User: The target is an integral membrane protein from Gracilibacillus, possibly just one domain of it.

Target sequence: MQINQFIKQNREDWERLETLITQLQKKKSYAVIEEFQHTYQKVARQLSYSQTYFPNDNVTNYLNEIVAKAHNVLYQSQQSSWKQAYHSFQLNL

Starting antibody Fv, heavy and light chains each numbered sequentially: VH: EVQLVESGGGLVQPGGSLRLSCAASGFTFSNYAMHWVRQAPGKGLEWVASINTRSGSTSYADSVKGRFTISADTSKNTAYLQMNSLRAEDTAVYYCARDNGPLRPDGTNSLLSYMAYWGQGTLVTVSS VL: DIQMTQSPSSLSASVGDRVTITCRASQSITFLAAWYQQKPGKAPKLLIYSNDDLQSGVPSRFSGSRSGTDFTLTISSLQPEDFATYYCQQKRGGLYTFGQGTKVEIK

The predicted pose of the binder on its target:
């Protein structure tokens, strides 16, 4: 699959994942967490595809960044230490 | 026909405030993101602020963050830019622009975001 | 923030010339850009979106491309109405960045 077709087919998932990252940092609900996990897994598979077929393209660099950010948010949101993550954010401002 | 009409520009002293309006017509206002872009005399384009009219999400250039507030009133089909603590370097023509494509029903922002329709601009002069 | 650096800052060309303007993104995560044309005293006009897609009503002599972080606008045969200033634009994380502009003047 060519790079432009790959972008066209998958960019809406990337857009949604970015929005869900922001929503989880502001408000947690079971529905948002569930959609976030599903979308994260989908984009992670797309990153694996991009790493295989477009290893040096800017799209792959972009996908690495948003998947890493999503992973950190998901890991933090599944822990009882949400207050600890909030405190660390304030100290690093 | 898509139309954007800016108003509220004028002469203001440093430290003063001004509110710009962008009256929109010819499209469903709540389906499109709105932008403010400015251009100082003889200079290039500088993005100022954007608003997702469906989710209410906003973003600002570092140069105006904390001083400017973008808002939208979907009942009036109007975007606003509240400008506080104005400085001489804020002197510019201020354009409002509509984003290219409809926002997704879930309020998700698009990676394909460009400014397809522009108003004619309103001049803001910040001078002693 | 991602910066977009245009080159050249200005150029002189004759009607019929092929003109190429380049915009380089400061980070290797930028993969989409748009191009605008602006004439004196007028609002900018969208020409190209998604790197190479022509906006409705834009002549086919305009084209765009991307190679890595380099985005290119090409005018295949310059016309009198094409003398203007051109801007590239990108978006990341809700932030938008314009290039500094390229003025195309008559030789």
């Amino acid at each position: 699959m060519q790079i432009n077709q790959f972008i066209k087919q998958n960019r809406e998932d990337w857009e949604r994942l970015e929005t869900l990252i922001t929503q989880l940092q502001k408000k947690k609900s079971y529905a948002v967490i569930e959609e976030f996990q599903h979308t994260y897994q989908k984009v992670a598979r797309q990153l694996s595809y991009s790493q295989t077929y477009f290893p040096n393209d800017n799209v792959t660099n972009y996908l690495n960044e948003i998947v890493a950010k999503a992973h950190n948010v998901l890991y933090q949101s599944q822990q009882s230490s949400w207050k600890q993550a909030y405190h660390s954010f304030q100290l690093n401002l | 026909e898509v139309q954007l009409v800016e108003s509220g520009g004028g002469l203001v002293q440093p430290g003063g405030s001004l509110r710009l309006s962008c009256a929109a017509s010819g499209f469903t206002f709540s389906n499109y993101a709105m932008h403010w872009v400015r251009q100082a005399p003889g200079k290039g384009l500088e993005w100022v602020a954007s608003i997702n009219t469906r989710s209410g999400s906003t973003s600002y250039a570092d140069s105006v963050k904390g001083r400017f507030t973008i808002s939208a009133d979907t009942s009036k089909n109007t975007a606003y830019l509240q400008m506080n603590s104005l400085r001489a370097e804020d002197t510019a023509v201020y354009y409002c622009a509509r984003d290219n494509g409809p926002l997704r029903p879930d309020g998700t922002n698009s990676l394909l975001s460009y400014m397809a329709y522009w108003g004619q601009g309103t001049l803001v002069t910040v001078s002693s | 923030d991602i910066q977009m650096t245009q080159s050249p800052s200005s150029l002189s060309a004759s009607v019929g010339d092929r003109v190429t303007i380049t915009c380089r993104a400061s980070q290797s995560i930028t993969f989409l850009a748009a191009w605008y044309q602006q004439k004196p005293g007028k609002a900018p006009k969208l020409l190209i979106y998604s790197n190479d897609d022509l906006q409705s009503g834009v002549p086919s002599r305009f084209s765009g491309s991307r190679s890595g972080t380099d985005f290119t606008l090409t005018i295949s045969s310059l016309q009198p109405e094409d003398f203007a200033t051109y801007y590239c634009q990108q978006k990341r994380g809700g932030l938008y960045t314009f290039g500094q502009g390229t003025k195309v003047e008559i030789k």

All structures and binding outcomes here come from computation, not measurement.

What happens with heavy S110N plus light F31Y and R92Y?

Reply: This mutant is a poorer predicted binder than the start. The pose shifts, and heavy Asn110 lacks serine's hydrogen bond to target Glu15. Light Tyr31 keeps most of phenylalanine's packing but trades target Trp14 for Asn58. Light Tyr92 hydrogen-bonds to target Glu18, replacing a salt bridge to Glu65. The new contacts apparently fail to offset the losses.

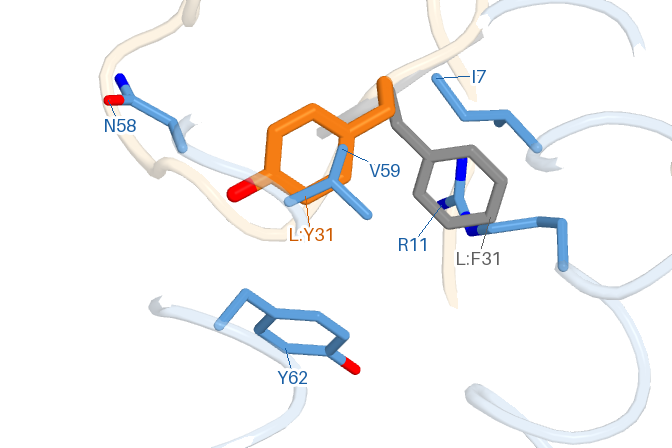
Light F31Y near target Ile7, Val59 and Tyr62, with the old binder laid onto the new pose (old side chain gray, new orange, target blue). Throughout, dashed lines are the polar contacts of just the one model drawn; only those that persist from model to model count as bonds in the text.

User: What about heavy D106E with light F31L and D52T?

Reply: Predicted binding is weaker. In CDR-H3, Glu106 pairs with target Lys26 instead of Arg16, and heavy Thr108 also lets go of Arg16. Light Leu31 no longer reaches target Ile7 or Trp14, so less hydrophobic surface is probably buried. Light position 52 only grazes target Asn4 either way.

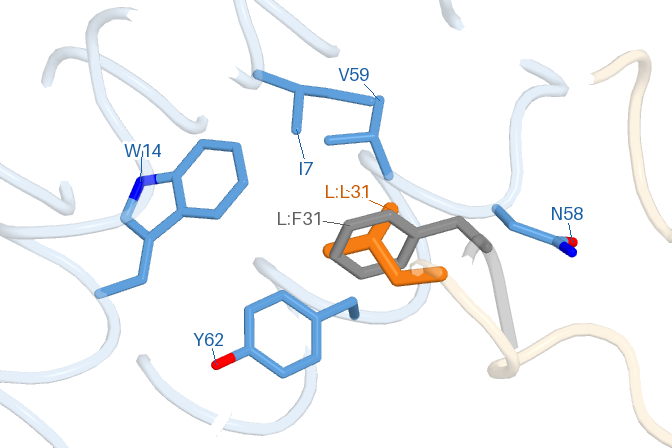
Light F31L among target Ile7, Trp14, Val59 and Tyr62.

User: And heavy R104P, D106T and L112N?

Reply: These are expected to reduce affinity. Heavy Arg104 and Asp106 form salt bridges with target Glu15 and Arg16, respectively, while heavy Leu112 rests against target Arg11. The pose shifts and none of the replacements holds a lasting contact, suggesting that CDR-H3 loses much of its grip.

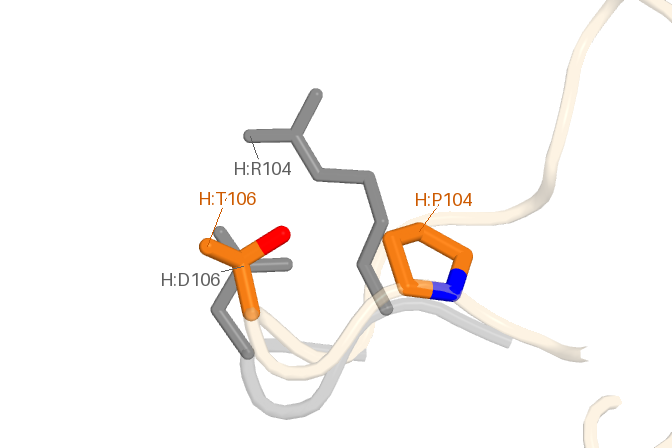
Heavy R104P and D106T, with the old binder laid onto the new pose and no target residue near enough to draw.

User: How do light I29L and F31V fare?

Reply: The mutant scores far below the starting design. In the original CDR-L1, Ile29 lies against target Asn61 and Tyr62, and Phe31 covers target Ile7, Trp14, Val59 and Tyr62. Changing both may leave that hydrophobic patch poorly covered, but there is no reliable pose to confirm it.

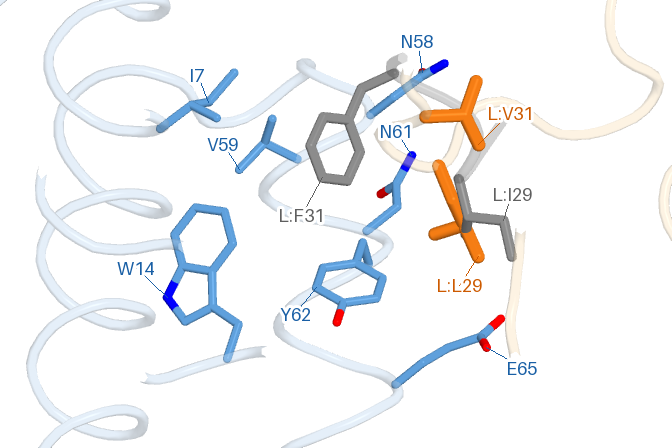
Light I29L and F31V, laid onto the earlier pose near target Ile7, Trp14 and Tyr62.

User: What about heavy S110Y with light F31L?

Reply: Predicted binding is much weaker. Light Leu31 keeps all of phenylalanine's partners this time, so the visible damage lies in CDR-H3. Bulky Tyr110 leans on target Glu12 instead of hydrogen-bonding to Glu15, and heavy Arg104 and Thr108 also lose that target glutamate.

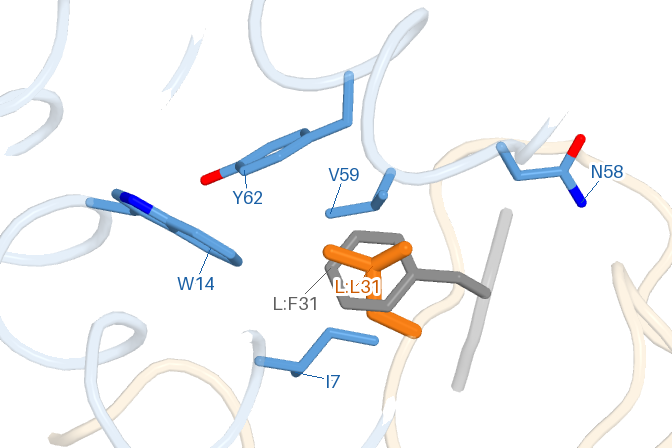
Light F31L against target Ile7, Trp14, Val59 and Tyr62.

User: And heavy R104G with light T30R?

Reply: A large drop in affinity is expected. Glycine cannot make heavy Arg104's salt bridge to target Glu15. Light Thr30 bonds to target Asn58 through its backbone, which arginine could in principle do too. The mutant's placement is too uncertain to say which change matters.

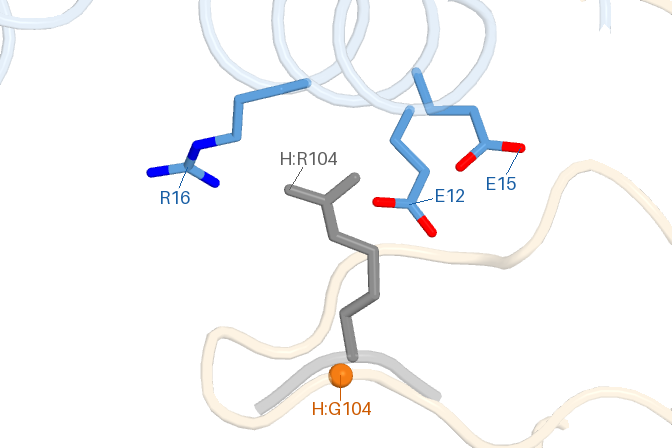
Heavy R104G, laid onto the earlier pose beside target Glu12, Glu15 and Arg16.

User: What do heavy N109G and S110V do?

Reply: They give a poorer predicted binder. Heavy Asn109 only brushes target Glu15 and Thr19, but valine removes the Ser110 hydroxyl that bonds to Glu15. Neither new residue engages the target in the shifted pose. Every mutant lacking this serine has lost ground, which suggests the hydroxyl helps, though it never changes alone.

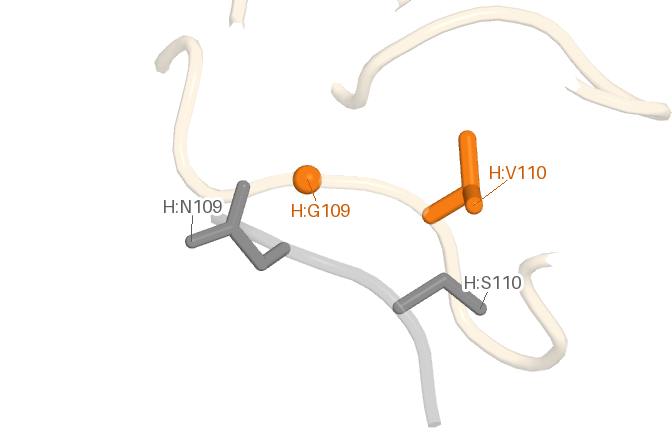
Heavy N109G and S110V, with the old binder laid onto the new pose and no target residue within drawing range.

User: How about heavy S110F with light S28D and R92G?

Reply: This mutant scores below the start. The pose shifts, and heavy Phe110 settles against target Glu12 without serine's bond to Glu15. Light Asp28 loses the hydrogen bonds to target Asn61, and light Gly92 gives up the salt bridge to target Glu65. Polar anchors thus disappear from both chains, a plausible cause.

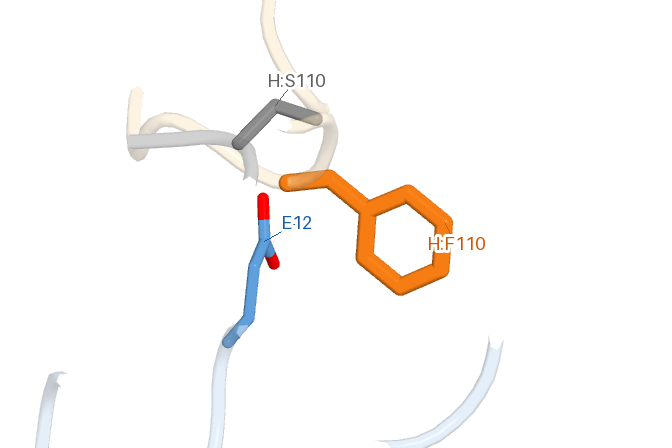
Heavy S110F beside target Glu12, with the old binder laid onto the new pose.

User: And heavy L111I with light S28N and T30D?

Reply: Predicted binding weakens, and the antibody docks differently. Heavy Ile111 meets target Glu18, whereas leucine lies against Trp14, Glu15 and Tyr62. Light Asn28 and Asp30 leave target Asn61 and Asn58 for Lys26, where the aspartate forms a salt bridge. That charge pair seems a poor exchange for the original site.

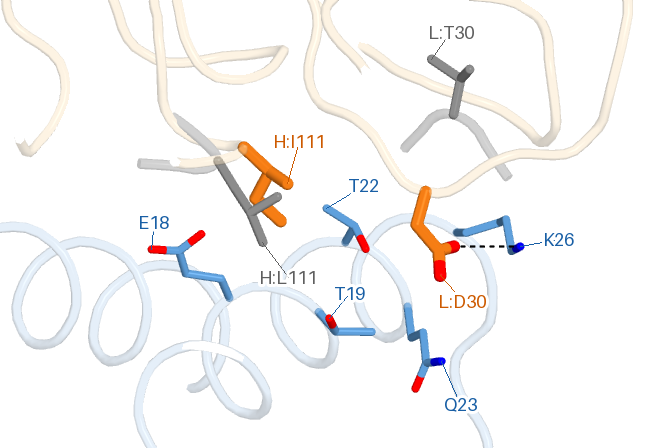
Heavy L111I and light T30D near target Glu18, Thr22 and Lys26, with the old binder laid onto the new pose.

User: What about heavy L111D with light T30I?

Reply: This pair is expected to enhance affinity and becomes the running best. In a shifted pose, heavy Asp111 gives up leucine's packing on target Trp14 and Tyr62 but forms a salt bridge with Arg11, despite sitting near the like-charged Glu15. Heavy Arg104 now pairs with target Glu12. Light Ile30 loses threonine's backbone bond to target Asn58 and makes no stable contact. The new charge pairs may explain the gain, but neither substitution is tested alone.

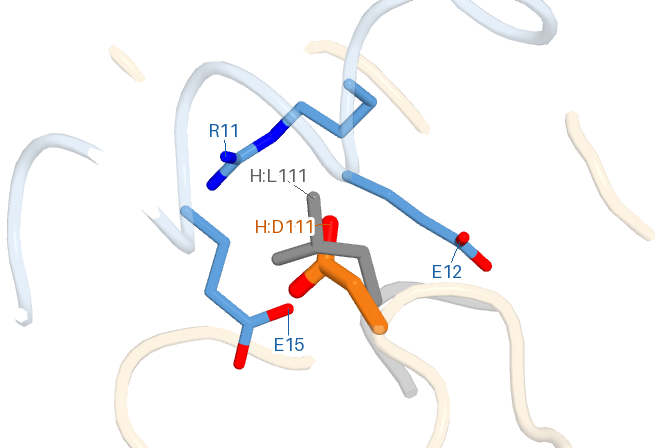
Heavy L111D near target Arg11, Glu12 and Glu15, with the old binder laid onto the new pose.

User: On that background, what do light D52L and R92P do?

Reply: The mutant scores far below the running best and has no trustworthy pose. In the running best, light Asp52 bonds to target Asn4 and pairs with Lys8, while light Arg92 pairs with target Glu18. Neither replacement can form a salt bridge, and proline may also distort CDR-L3.

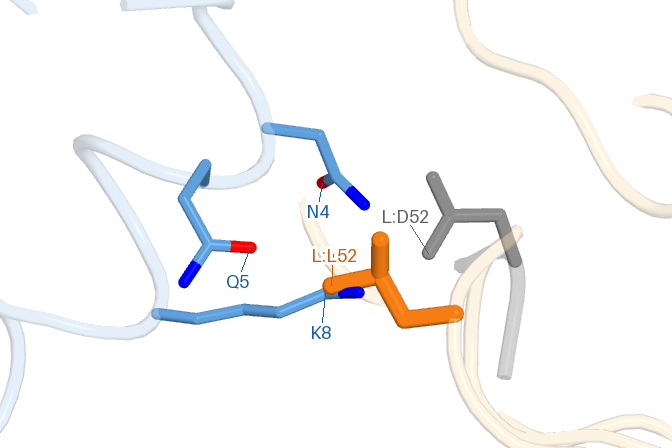
Light D52L, laid onto the earlier pose beside target Asn4, Gln5 and Lys8.

User: And light L32H with D53G?

Reply: Predicted binding is far weaker. Light Leu32 sits against target Ile7, which should suit it better than a polar histidine, and glycine removes light Asp53's salt bridge to target Lys8. Either could matter, as the mutant's own pose is uncertain.

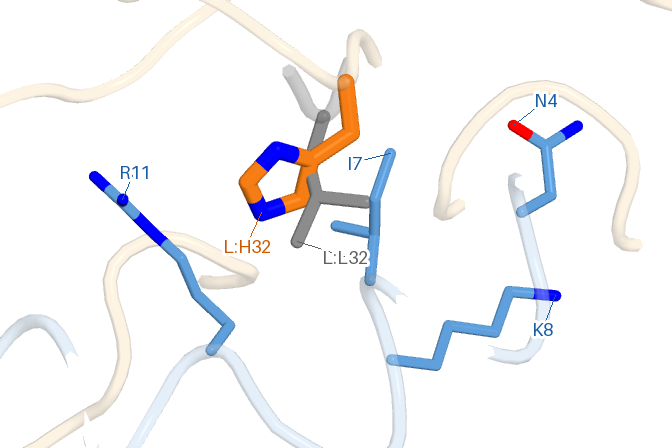
Light L32H near target Asn4, Ile7, Lys8 and Arg11.

User: What about heavy A116G with light G93L?

Reply: This is a better predicted binder, so both substitutions carry forward. Where glycine has no stable contact, light Leu93 packs against target Glu15 and bonds to it through the backbone. Light Lys91 and Ser50 add backbone hydrogen bonds to target Arg11 and Lys8, respectively. A snugger light-chain fit is a likely reason, though heavy position 116, which has no steady target contact before or after, could contribute indirectly.

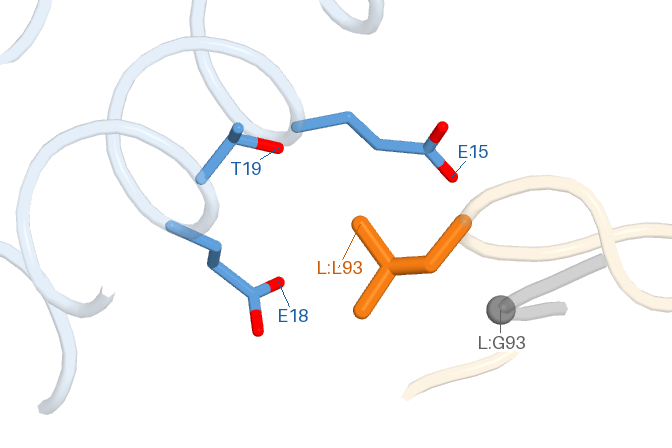
Light G93L beside target Glu15, Glu18 and Thr19.

User: How do light I29S, F31D and D53E fare?

Reply: They are expected to reduce affinity sharply. Light Asp31 abandons phenylalanine's hydrophobic patch and pairs with target Arg11, close to the like-charged Glu15. Light Ser29 trades packing on target Tyr62 for a bond to Val59's backbone, while light Glu53 keeps the salt bridge to target Lys8. Light Ile30 moves onto target Trp14 and Tyr62, but light Lys91 and Leu93 lose their backbone bonds. Charge at light position 31 may be unsettling the neighboring loop.

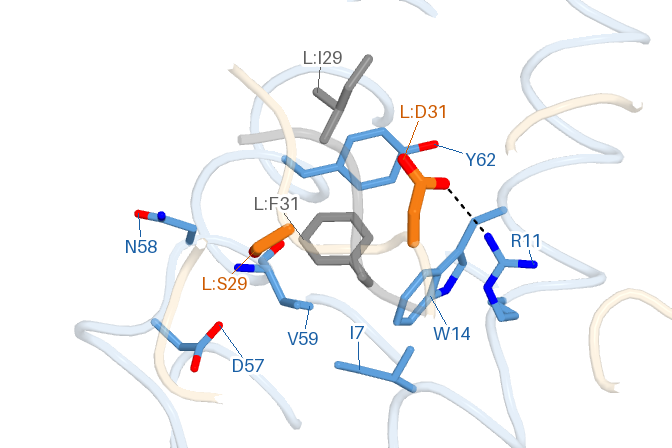
Light F31D and I29S near target Arg11, Trp14, Val59 and Tyr62.

User: And light S28T with R92H?

Reply: The mutant scores below the running best. Light Thr28 rests on target Asn58 just as serine does. Light His92 hydrogen-bonds to target Arg11 but lacks arginine's salt bridge to Glu18, and the flanking Lys91 and Leu93 lose their backbone bonds. Histidine, shorter and mostly neutral, probably anchors CDR-L3 less well.

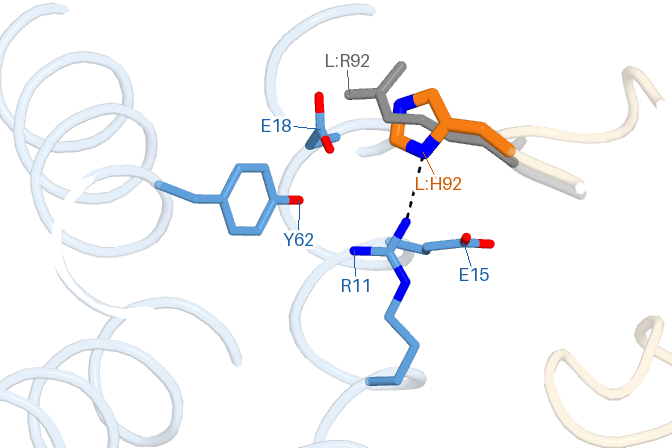
Light R92H near target Arg11, Glu15 and Glu18.

User: What about light N51Y with D52G?

Reply: This mutant is a much poorer predicted binder. Both original CDR-L2 residues hydrogen-bond to target Asn4, and Asp52 also pairs with target Lys8. Tyr51 merely packs against Asn4, Gly52 holds no contact, and light Ser50 loses its backbone bond to Lys8. Stripping so many polar links from one loop likely loosens it.

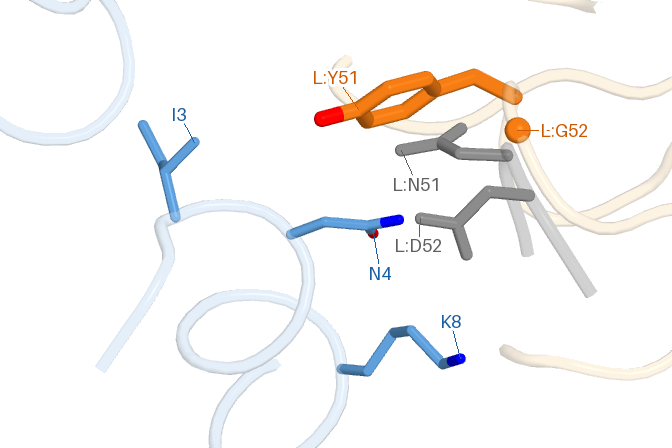
Light N51Y and D52G beside target Ile3, Asn4 and Lys8.

User: And light F31V, S50A and D52M?

Reply: Predicted binding is stronger, making this the running best. Light Val31 withdraws from the hydrophobic patch and only grazes target Arg11, but light Ile30 takes over, covering target Ile7, Trp14, Asn58, Val59 and Tyr62. The earlier F31V mutant has threonine at light position 30, which may be why it fares differently. Light Ala50 still packs against target Lys8, with its backbone bond moving to Asn4. Light Met52 trades aspartate's polar bonds for packing on Asn4, while light Asp53 still pairs with Lys8. No single substitution can be credited.

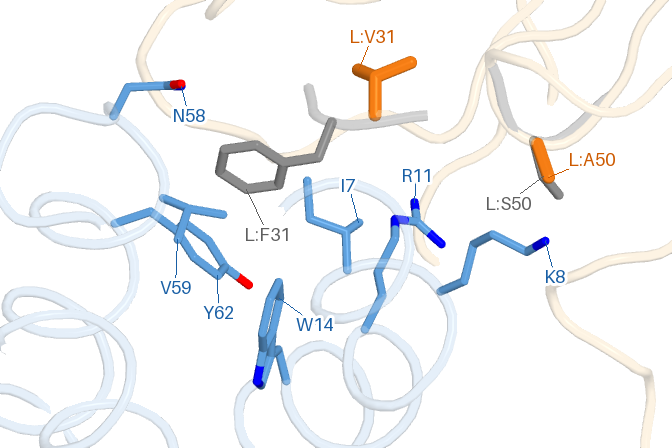
Light F31V and S50A near target Ile7, Lys8, Arg11 and Trp14.

User: Which design is best overall?

Reply: That last mutant, which is a far better predicted binder than the start and has a confidently modelled interface. It carries heavy L111D and A116G with light T30I, F31V, S50A, D52M and G93L.

Final sequence: VH: EVQLVESGGGLVQPGGSLRLSCAASGFTFSNYAMHWVRQAPGKGLEWVASINTRSGSTSYADSVKGRFTISADTSKNTAYLQMNSLRAEDTAVYYCARDNGPLRPDGTNSDLSYMGYWGQGTLVTVSS VL: DIQMTQSPSSLSASVGDRVTITCRASQSIIVLAAWYQQKPGKAPKLLIYANMDLQSGVPSRFSGSRSGTDFTLTISSLQPEDFATYYCQQKRLGLYTFGQGTKVEIK

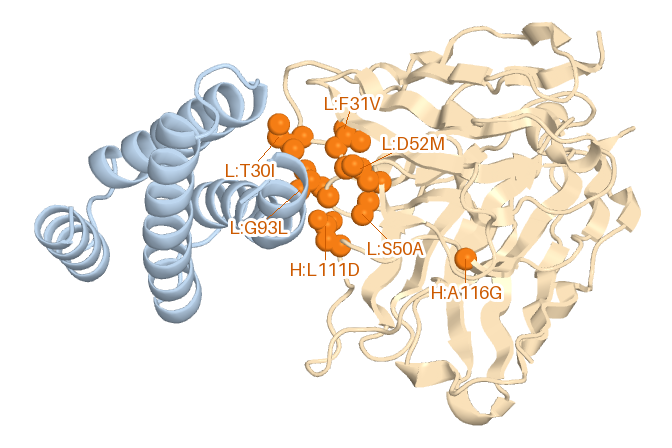
The final complex, with the target pale blue, the binder pale orange and the side chains changed from the start as orange spheres.

User: What does this target want from a binder?

Reply: The predictions favor hydrophobic cover over target Ile7, Trp14, Val59 and Tyr62, supplied by either light Phe31 or light Ile30, with light Leu32 alongside Ile7.

Around that patch they favor complementary charges on the target's helical face: light Asp53 for Lys8, heavy Asp111 for Arg11, heavy Arg104 for Glu12 and light Arg92 for Glu18. Light Arg66, in the framework, pairs with target loop residue Asp57. Target Asn4 suits a hydrogen-bonding partner such as light Asn51, and target Glu15 accepts packing from light Leu93. The backbones of light Lys91 and Leu93 help hold CDR-L3 in place.

The predictions disfavor removing the arginines at heavy 104 and light 92, replacing heavy Ser110 with larger residues, putting a charge at light 31, or stripping CDR-L2 of its hydrogen bonds to target Asn4. Since every mutant combines substitutions, these preferences are inferences, and they depend on the neighbors: a large side chain appears dispensable when an adjacent one can cover the same surface.